Client: The target is an FHA domain-containing protein from an uncultured Parolsenella species, possibly just one domain of it. Where does my 63-residue minibinder sit?

Target sequence: MSPSCVRVSCGDMTVPMEVGKEGLVLGREPGCDVVIDHPEVAARHLVLLFRDGVLFAQGLGAANSVLVNGWVLAGLCPLRCGDVVEVRGAGVTIRPWPAAGGRG

Starting binder: MKVEEVKEKGEIVEKLENYTIYRYREGNGFLVIFENKKGQEILVRAKTDRQIRRNIELLELSQ

Computed backbone of the complex, before any changes:
């Protein structure tokens, strides 16, 4: 299952987001779609893309700065429910989430 | 735009048991802050009020 939504967690916060056709950029820069003010977060750190029914993650910051299920993200990585994307050293995680939890 | 400016110039659009949600119009869209009881915040962009309300609904369901 490859949902079009994610849950973004930072500290004790978890906020659901829909990944639209333009993608969802996470970073420290105010122009990002999700803005995390943390020293380990690059200006534009990663992007989530929803293409042909598949959710992908791609790193935009420093090499080795994003993990998927504990492994360093390389290139464009397809995601599925149960995967965990981690911003290394920042306490930020992103989890695919089915949007159909009763509300669609 | 910084979190403090959005909270100062924006408005509270929803106050949930564990979150306060702020909205600030910026151009053709919005800056939105989700703030928990400990004062931790996530700043996101939204294009429409409908998108903001949908995110709030999803948040309510996840509680």
């Amino acid at each position: 299952m490859s949902p079009s939504c994610v849950r973004v967690s930072c500290g004790d916060m978890t906020v659901p987001m829909e990944v639209g056709k333009e993608g969802l950029v996470l970073g420290r820069e105010p122009g990002c779609d999700v803005v995390i003010d943390h020293p380990e977060v690059a200006a534009r750190h990663l992007v989530l893309l929803f293409r042909d029914g598949v959710l992908f993650a791609q790193g935009l910051g420093a090499a080795n700065s994003v993990l998927v299920n504990g492994w360093v993200l390389a290139g464009l990585c397809p995601l599925r429910c149960g995967d965990v994307v981690e911003v290394r050293g920042a306490g930020v995680t992103i989890r695919p989430w089915p949007a159909a939890g009763g509300r669609g | 735009m910084k979190v403090e400016e959005v909270k100062e110039k924006g408005e509270i659009v929803e106050k949930l048991e564990n979150y306060t949600i702020y909205r600030y119009r910026e151009g053709n869209g919005f800056l939105v802050i989700f703030e928990n009881k400990k004062g931790q915040e996530i700043l996101v962009r939204a294009k429409t009020d409908r998108q903001i309300r949908r995110n709030i609904e999803l948040l309510e369901l996840s509680q």

Consultant: It lies against the target's strands around M13 to E18 and V34 to V35, and their neighboring loops. Binder strand 4 pairs with the backbone of target D33 and V35, while helix 2 covers target P16 and W97. Every structure and outcome here is computed, with binding judged from modelled interfaces rather than measured.

Client: How does the binder fare with N36->Y + K38->Y + E57->Y + L59->Y?

Consultant: N36 rests on target M13, loop residue K38 forms a salt bridge with target D12, and L59 meets target P16; E57 has no steady partner. The calculation strongly disfavors this candidate and gives no reliable pose. Bulky rings may crowd the interface, but no single edit can be blamed.

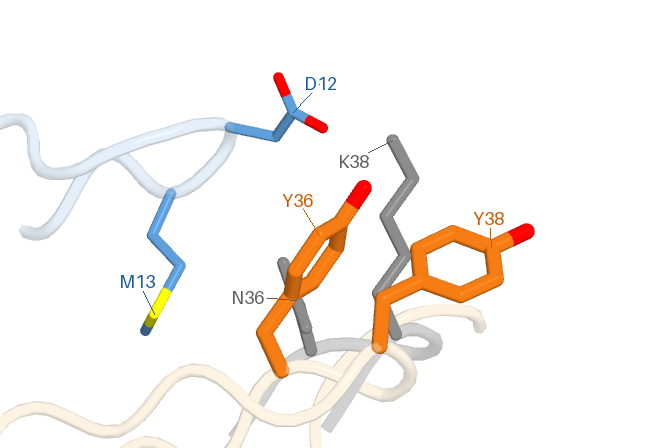
N36->Y + K38->Y near target D12 and M13, with old side chains gray, new ones orange and target residues blue. Only one of the repeated predictions is pictured each time, with dashes for its possible hydrogen bonds; the description keeps to bonds found in a majority of the models.

Client: What about I42->D + L43->I, on strand 4?

Consultant: I42 nestles among target C10, M13 and V15, while L43 contacts target V35 through both backbone and side chain. Predicted affinity decreases sharply, and the placement becomes uncertain. Burying a carboxylate among nonpolar groups is a plausible cost, since it must shed water.

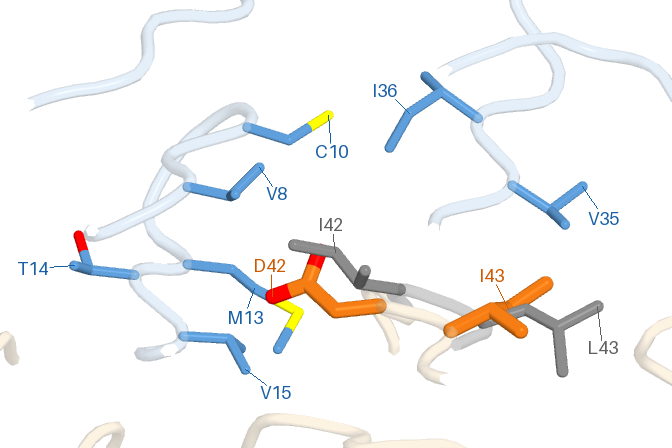
I42->D + L43->I overlaid on the earlier pose, near target C10, M13, V15 and V35.

Client: And N36->K + E41->M?

Consultant: N36, on strand 3, lies against target M13, which E41 only grazes. This is a poorer predicted binder, with no dependable pose. Lysine's charge may be unwelcome beside that methionine.

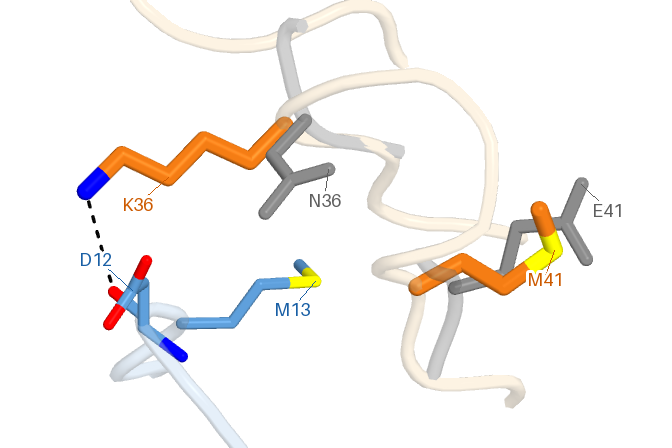
N36->K + E41->M beside target D12 and M13.

Client: What happens with V44->N + L59->M?

Consultant: V44, on strand 4, sits against target M17 and V34, and L59 against target P16. The candidate is far inferior by the score, and its contacts are unresolved. Asparagine's amide probably suits that greasy patch less than valine does, though the helix edit may contribute.

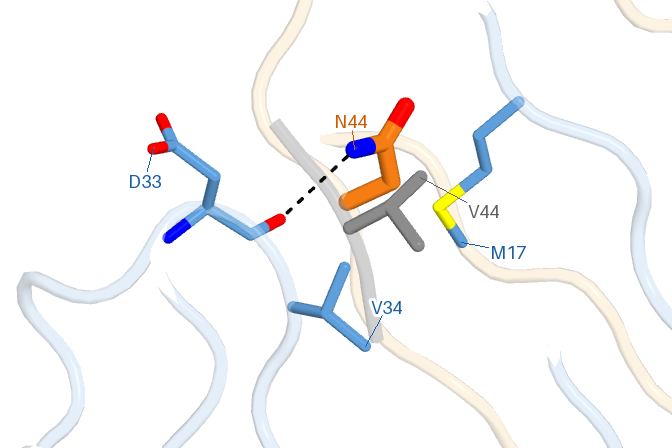
V44->N with target M17, D33 and V34.

Client: How about F34->N + L43->V?

Consultant: F34 reaches from strand 3 to target V15, and L43 covers target V35. The pair underperforms in silico, without a convincing pose. Both side chains shrink and one turns polar, so less nonpolar surface may be buried.

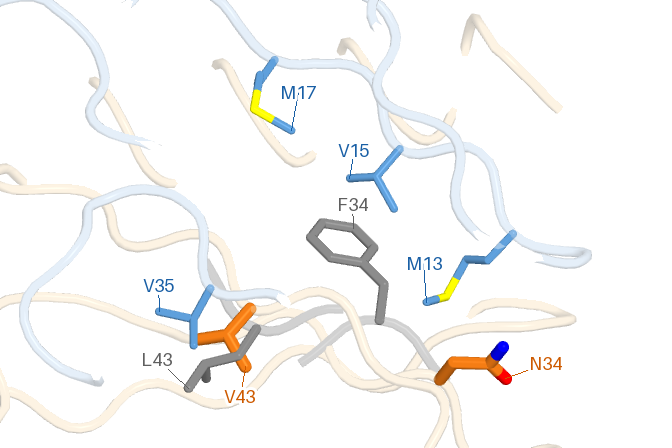
F34->N + L43->V among target M13, V15, M17 and V35.

Client: What does K38->L + L59->Q do?

Consultant: K38 pairs with the charge of target D12, and L59 leans on target P16. Predicted affinity decreases. No trustworthy new contacts emerge, but removing a salt bridge and making a hydrophobic contact polar could each cost something.

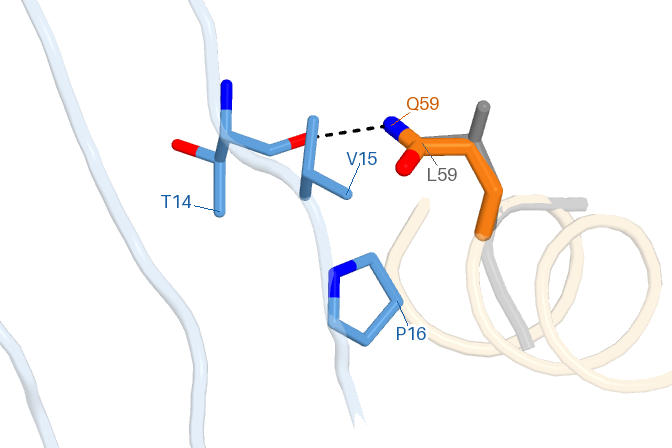
L59->Q near target T14, V15 and P16.

Client: Suppose only helix 2 changes, with E57->Q + L59->M?

Consultant: E57 has no lasting target contact, whereas L59 touches target P16. The calculation disfavors this candidate and leaves its placement unsettled. Leucine's shape may fit better than methionine's, or the glutamate may matter indirectly.

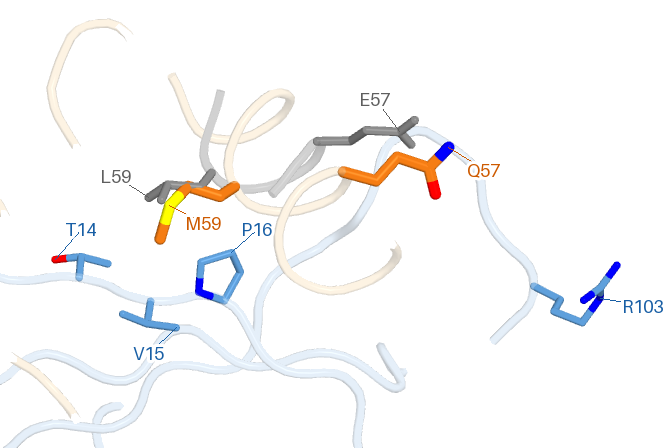
E57->Q + L59->M with target T14, V15, P16 and R103.

Client: And L43->M + A46->L, on strand 4?

Consultant: L43 lies on target V35, and A46 has no regular partner. Predicted affinity is essentially unchanged, so the starting design remains the running best. M43 keeps the backbone bond and packing, L46 brushes target M17, and binder R45 loses its contact with target G31. Methionine seems an adequate substitute for leucine here.

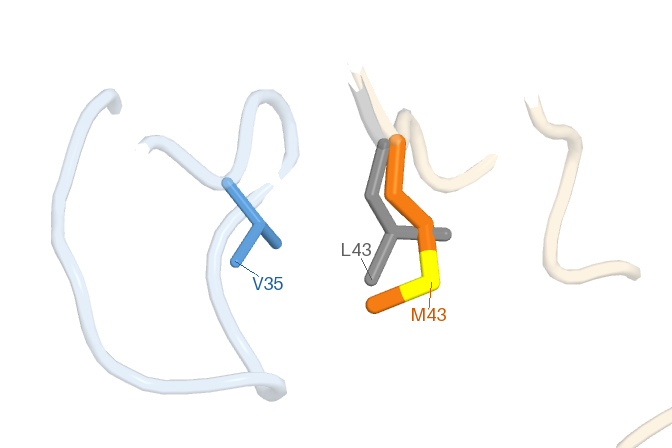
L43->M beside target V35.

Client: What comes of E35->V + K38->R + R45->L + L58->I?

Consultant: E35 skims target M13, K38 pairs with target D12, and L58 covers target P16 and W97. R45 lies along target G31 and C32 and hydrogen-bonds to the backbone of target P30 and D33. The result is a much poorer predicted binder with no reliable pose. Losing arginine's reach and hydrogen-bond donors is one possible cause among several.

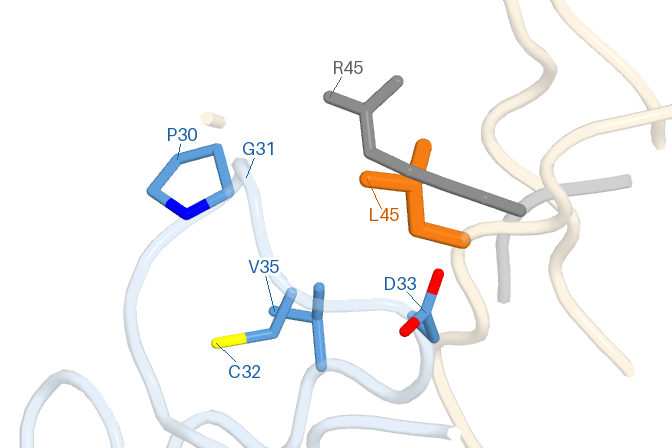
R45->L by target P30, G31, C32 and D33.

Client: How does R45->K + K47->Y compare?

Consultant: R45 follows that same target loop, and K47, in a binder loop, makes a salt bridge with target E22. This candidate is inferior by the score and cannot be placed confidently. Lysine may not replace arginine's flat guanidinium group, or the missing bridge may be responsible.

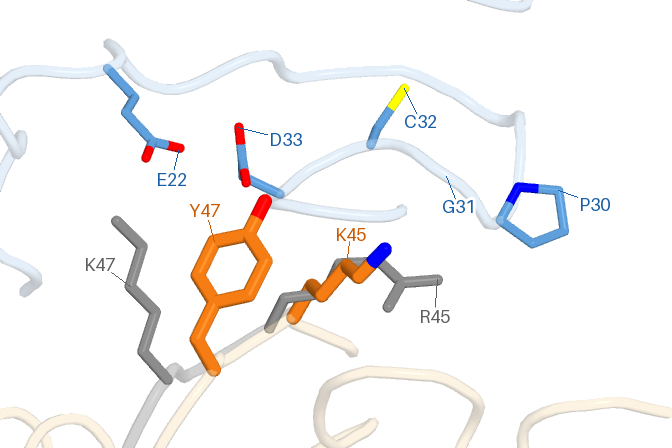
R45->K + K47->Y near target E22 and P30 to D33.

Client: What about L43->K + R45->Y?

Consultant: These positions pair with the backbone of target V35 and D33, respectively. The candidate underperforms in silico, with an uncertain pose. Both new residues could still make backbone bonds, which suggests that side-chain fit matters too.

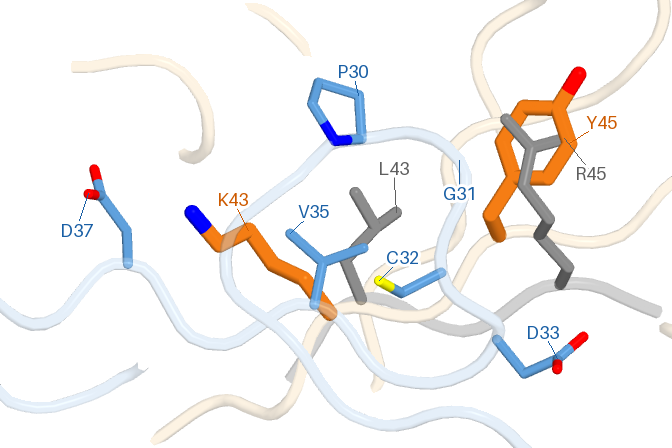
L43->K + R45->Y with target P30 to D33, V35 and D37.

Client: And N36->A + L43->A?

Consultant: N36 contacts target M13, and L43 target V35. Predicted affinity decreases greatly, and no clear pose remains. Methyl groups are probably too short to cover those target side chains.

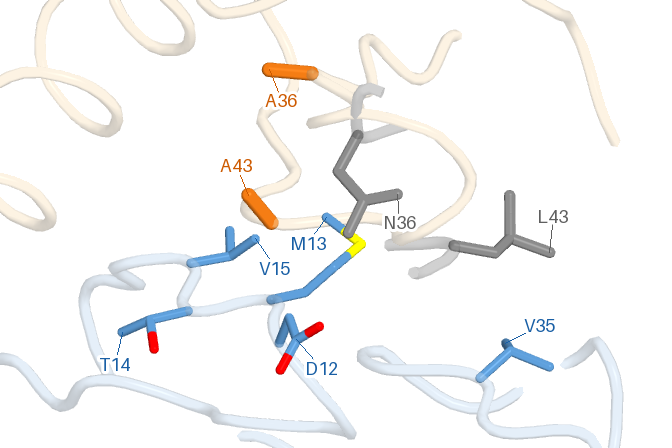
N36->A + L43->A overlaid on the earlier pose, near target M13 and V35.

Client: How does F34->I + L43->M fare?

Consultant: F34 rests on target V15, and L43 on target V35. The calculation favors this candidate, which becomes the running best. I34 touches both target M13 and V15, while M43 preserves leucine's contacts. Binder S62 gains target P16, though binder Y19 loses its hydrogen bond to the backbone of target T14. Isoleucine may fit this patch better than a ring does. Methionine appears earlier in a neutral pair, which points toward position 34 without isolating it.

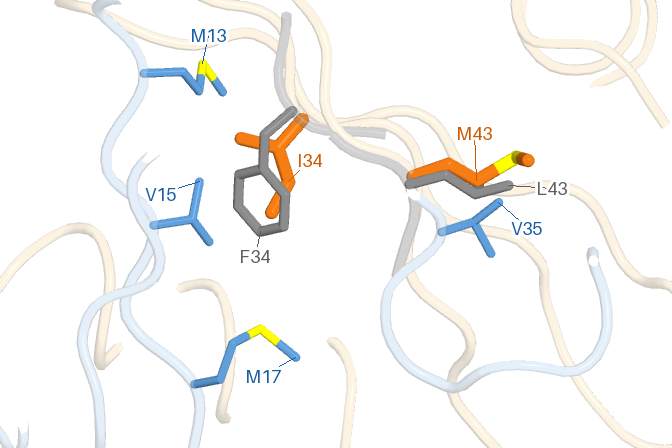
F34->I + L43->M among target M13, V15, M17 and V35.

Client: On that background, what about Q40->E + E41->N?

Consultant: Q40, on strand 4, now only lies against target M13, and E41 has no steady contact. Predicted affinity increases, and both edits are carried forward. E40 touches target D12 and M13 and hydrogen-bonds to the former's backbone, while N41 grazes target M13. The added contacts may outweigh having two negative charges close together, or removing the charge at binder position 41 may compensate.

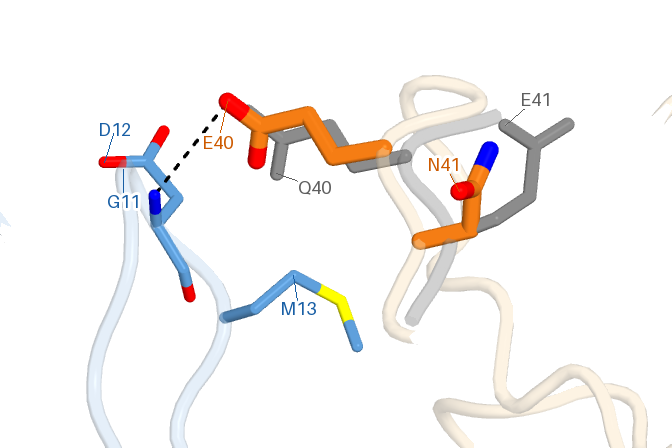
Q40->E + E41->N beside target G11, D12 and M13.

Client: What happens with V13->I + E17->P + A46->L + N55->Q?

Consultant: These lie in binder strand 1, a loop, strand 4 and helix 2, and none consistently touches the target. The candidate outperforms the running best in silico and replaces it. Only Q55 gains a contact, a hydrogen bond to the backbone of target P16. Glutamine's extra length plausibly allows that, and proline might stiffen the loop, but the credit cannot be divided.

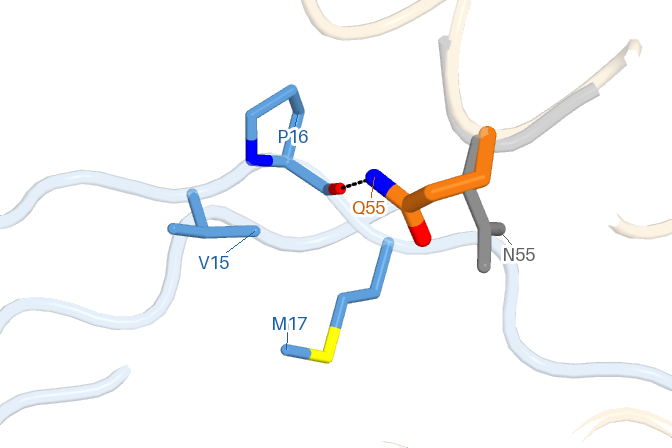
N55->Q near target V15, P16 and M17.

Client: And K47->R + L58->M?

Consultant: K47 at this point only brushes target E22, and L58 sits on target P16 and M17. The score is about level, so neither edit is kept. R47 forms a salt bridge with target E22 and M58 adds target E18, but binder S62 loses target W97. Gains and losses may cancel.

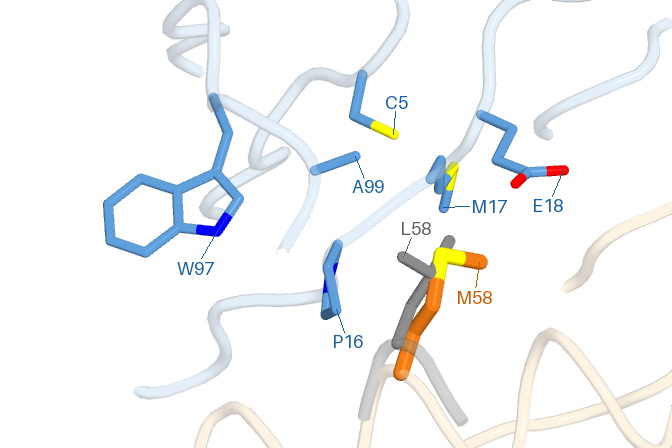
L58->M with target C5, P16, M17, E18 and W97.

Client: What does K38->Y + R45->M give?

Consultant: K38 touches target D12 and pairs with its charge, while R45 engages target P30, G31 and D33. This is a far poorer predicted binder. Y38 has no stable contact. M45 retains target G31 and the backbone pairing with target D33, but lacks the hydrogen bond to target P30. Losing polar anchors at both ends of strand 4 is a likely explanation.

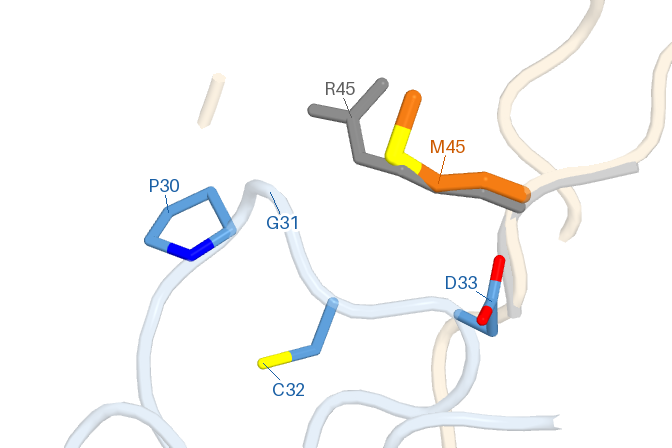
R45->M beside target P30, G31, C32 and D33.

Client: How about E26->Y + F30->Y + V44->T + R45->Y?

Consultant: E26 and F30, on binder strands 2 and 3, have no steady partners. V44 meets target M17 and V34, and R45 bonds to the target loop. The calculation heavily disfavors this candidate. Y26 reaches target P30, and Y30 stays out of contact. T44 gains a hydrogen bond to the backbone of target D33 but loses target V34. Y45 lies on target P30 and G31 without arginine's hydrogen bonds. Elsewhere, binder I42 gains target V8, while binder K38 and L59 lose packing against target D12 and P16. Disturbed strand pairing may cost more than the new contacts repay.

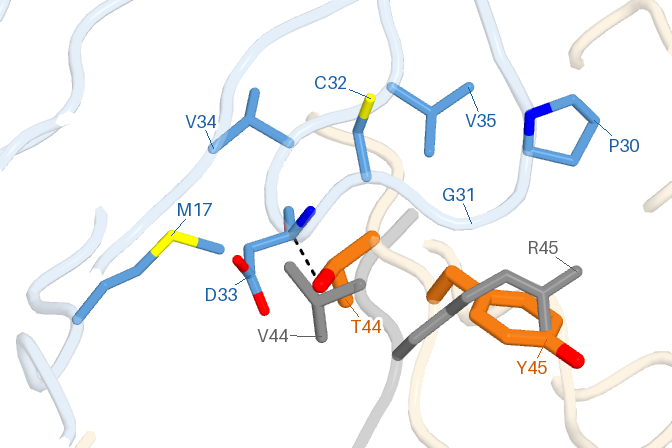
V44->T + R45->Y with target M17, P30, G31, D33 and V34.

Client: And V3->A + E26->I + I33->V + E35->Y?

Consultant: Binder V3 in helix 1, E26 in strand 2 and I33 in strand 3 lack steady target contacts, and E35 just skims target M13. The candidate is superior by the score and becomes the running best. The new residues touch no more than the old ones. Binder R45 shifts a hydrogen bond from target P30 to G31 and gains target C32, while binder E40 loses packing against target D12. These contacts do not clearly explain the gain.

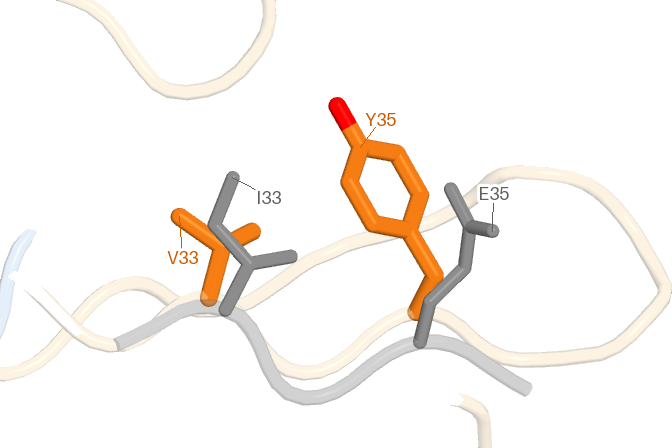
I33->V + E35->Y, with no target residue near enough to be drawn.

Client: Which design is best overall?

Consultant: That one, a far better predicted binder than the start, with a confidently modelled interface. It carries V3->A + V13->I + E17->P + E26->I + I33->V + F34->I + E35->Y + Q40->E + E41->N + L43->M + A46->L + N55->Q.

Final binder: MKAEEVKEKGEIIEKLPNYTIYRYRIGNGFLVVIYNKKGENIMVRLKTDRQIRRQIELLELSQ

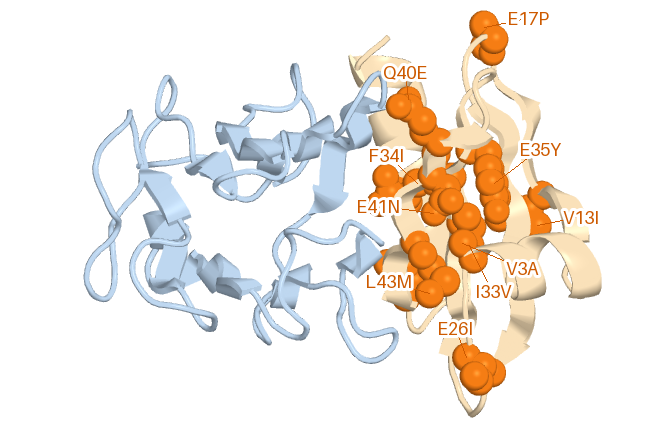
The whole final complex, with the target pale blue, the binder pale orange and side chains that differ from the start as orange spheres.

Client: So what does this target want from a binder?

Consultant: The predictions favor a strand paired with the backbone of target D33 and V35, supported by nonpolar side chains. Binder I34 and I42 cover target M13 and V15, binder V44 meets target M17 and V34, and leucine or methionine at binder position 43 covers target V35. On helix 2, L58 and L59 surround target P16, Q55 bonds to its backbone, and S62 reaches target W97.

Around that core, they favor polar partners: binder R45 along the target loop at G31 to D33, binder K38 and E40 at target D12, and binder Y19 and N36 beside target M13. Binder K47 and R54 make modelled salt bridges with target E22 and E18.

They disfavor candidates that put charged or polar groups into the core, shorten binder position 43, or replace binder N36, K38, R45 or L59. Because the edits all come in combinations, these preferences for individual positions remain inferences.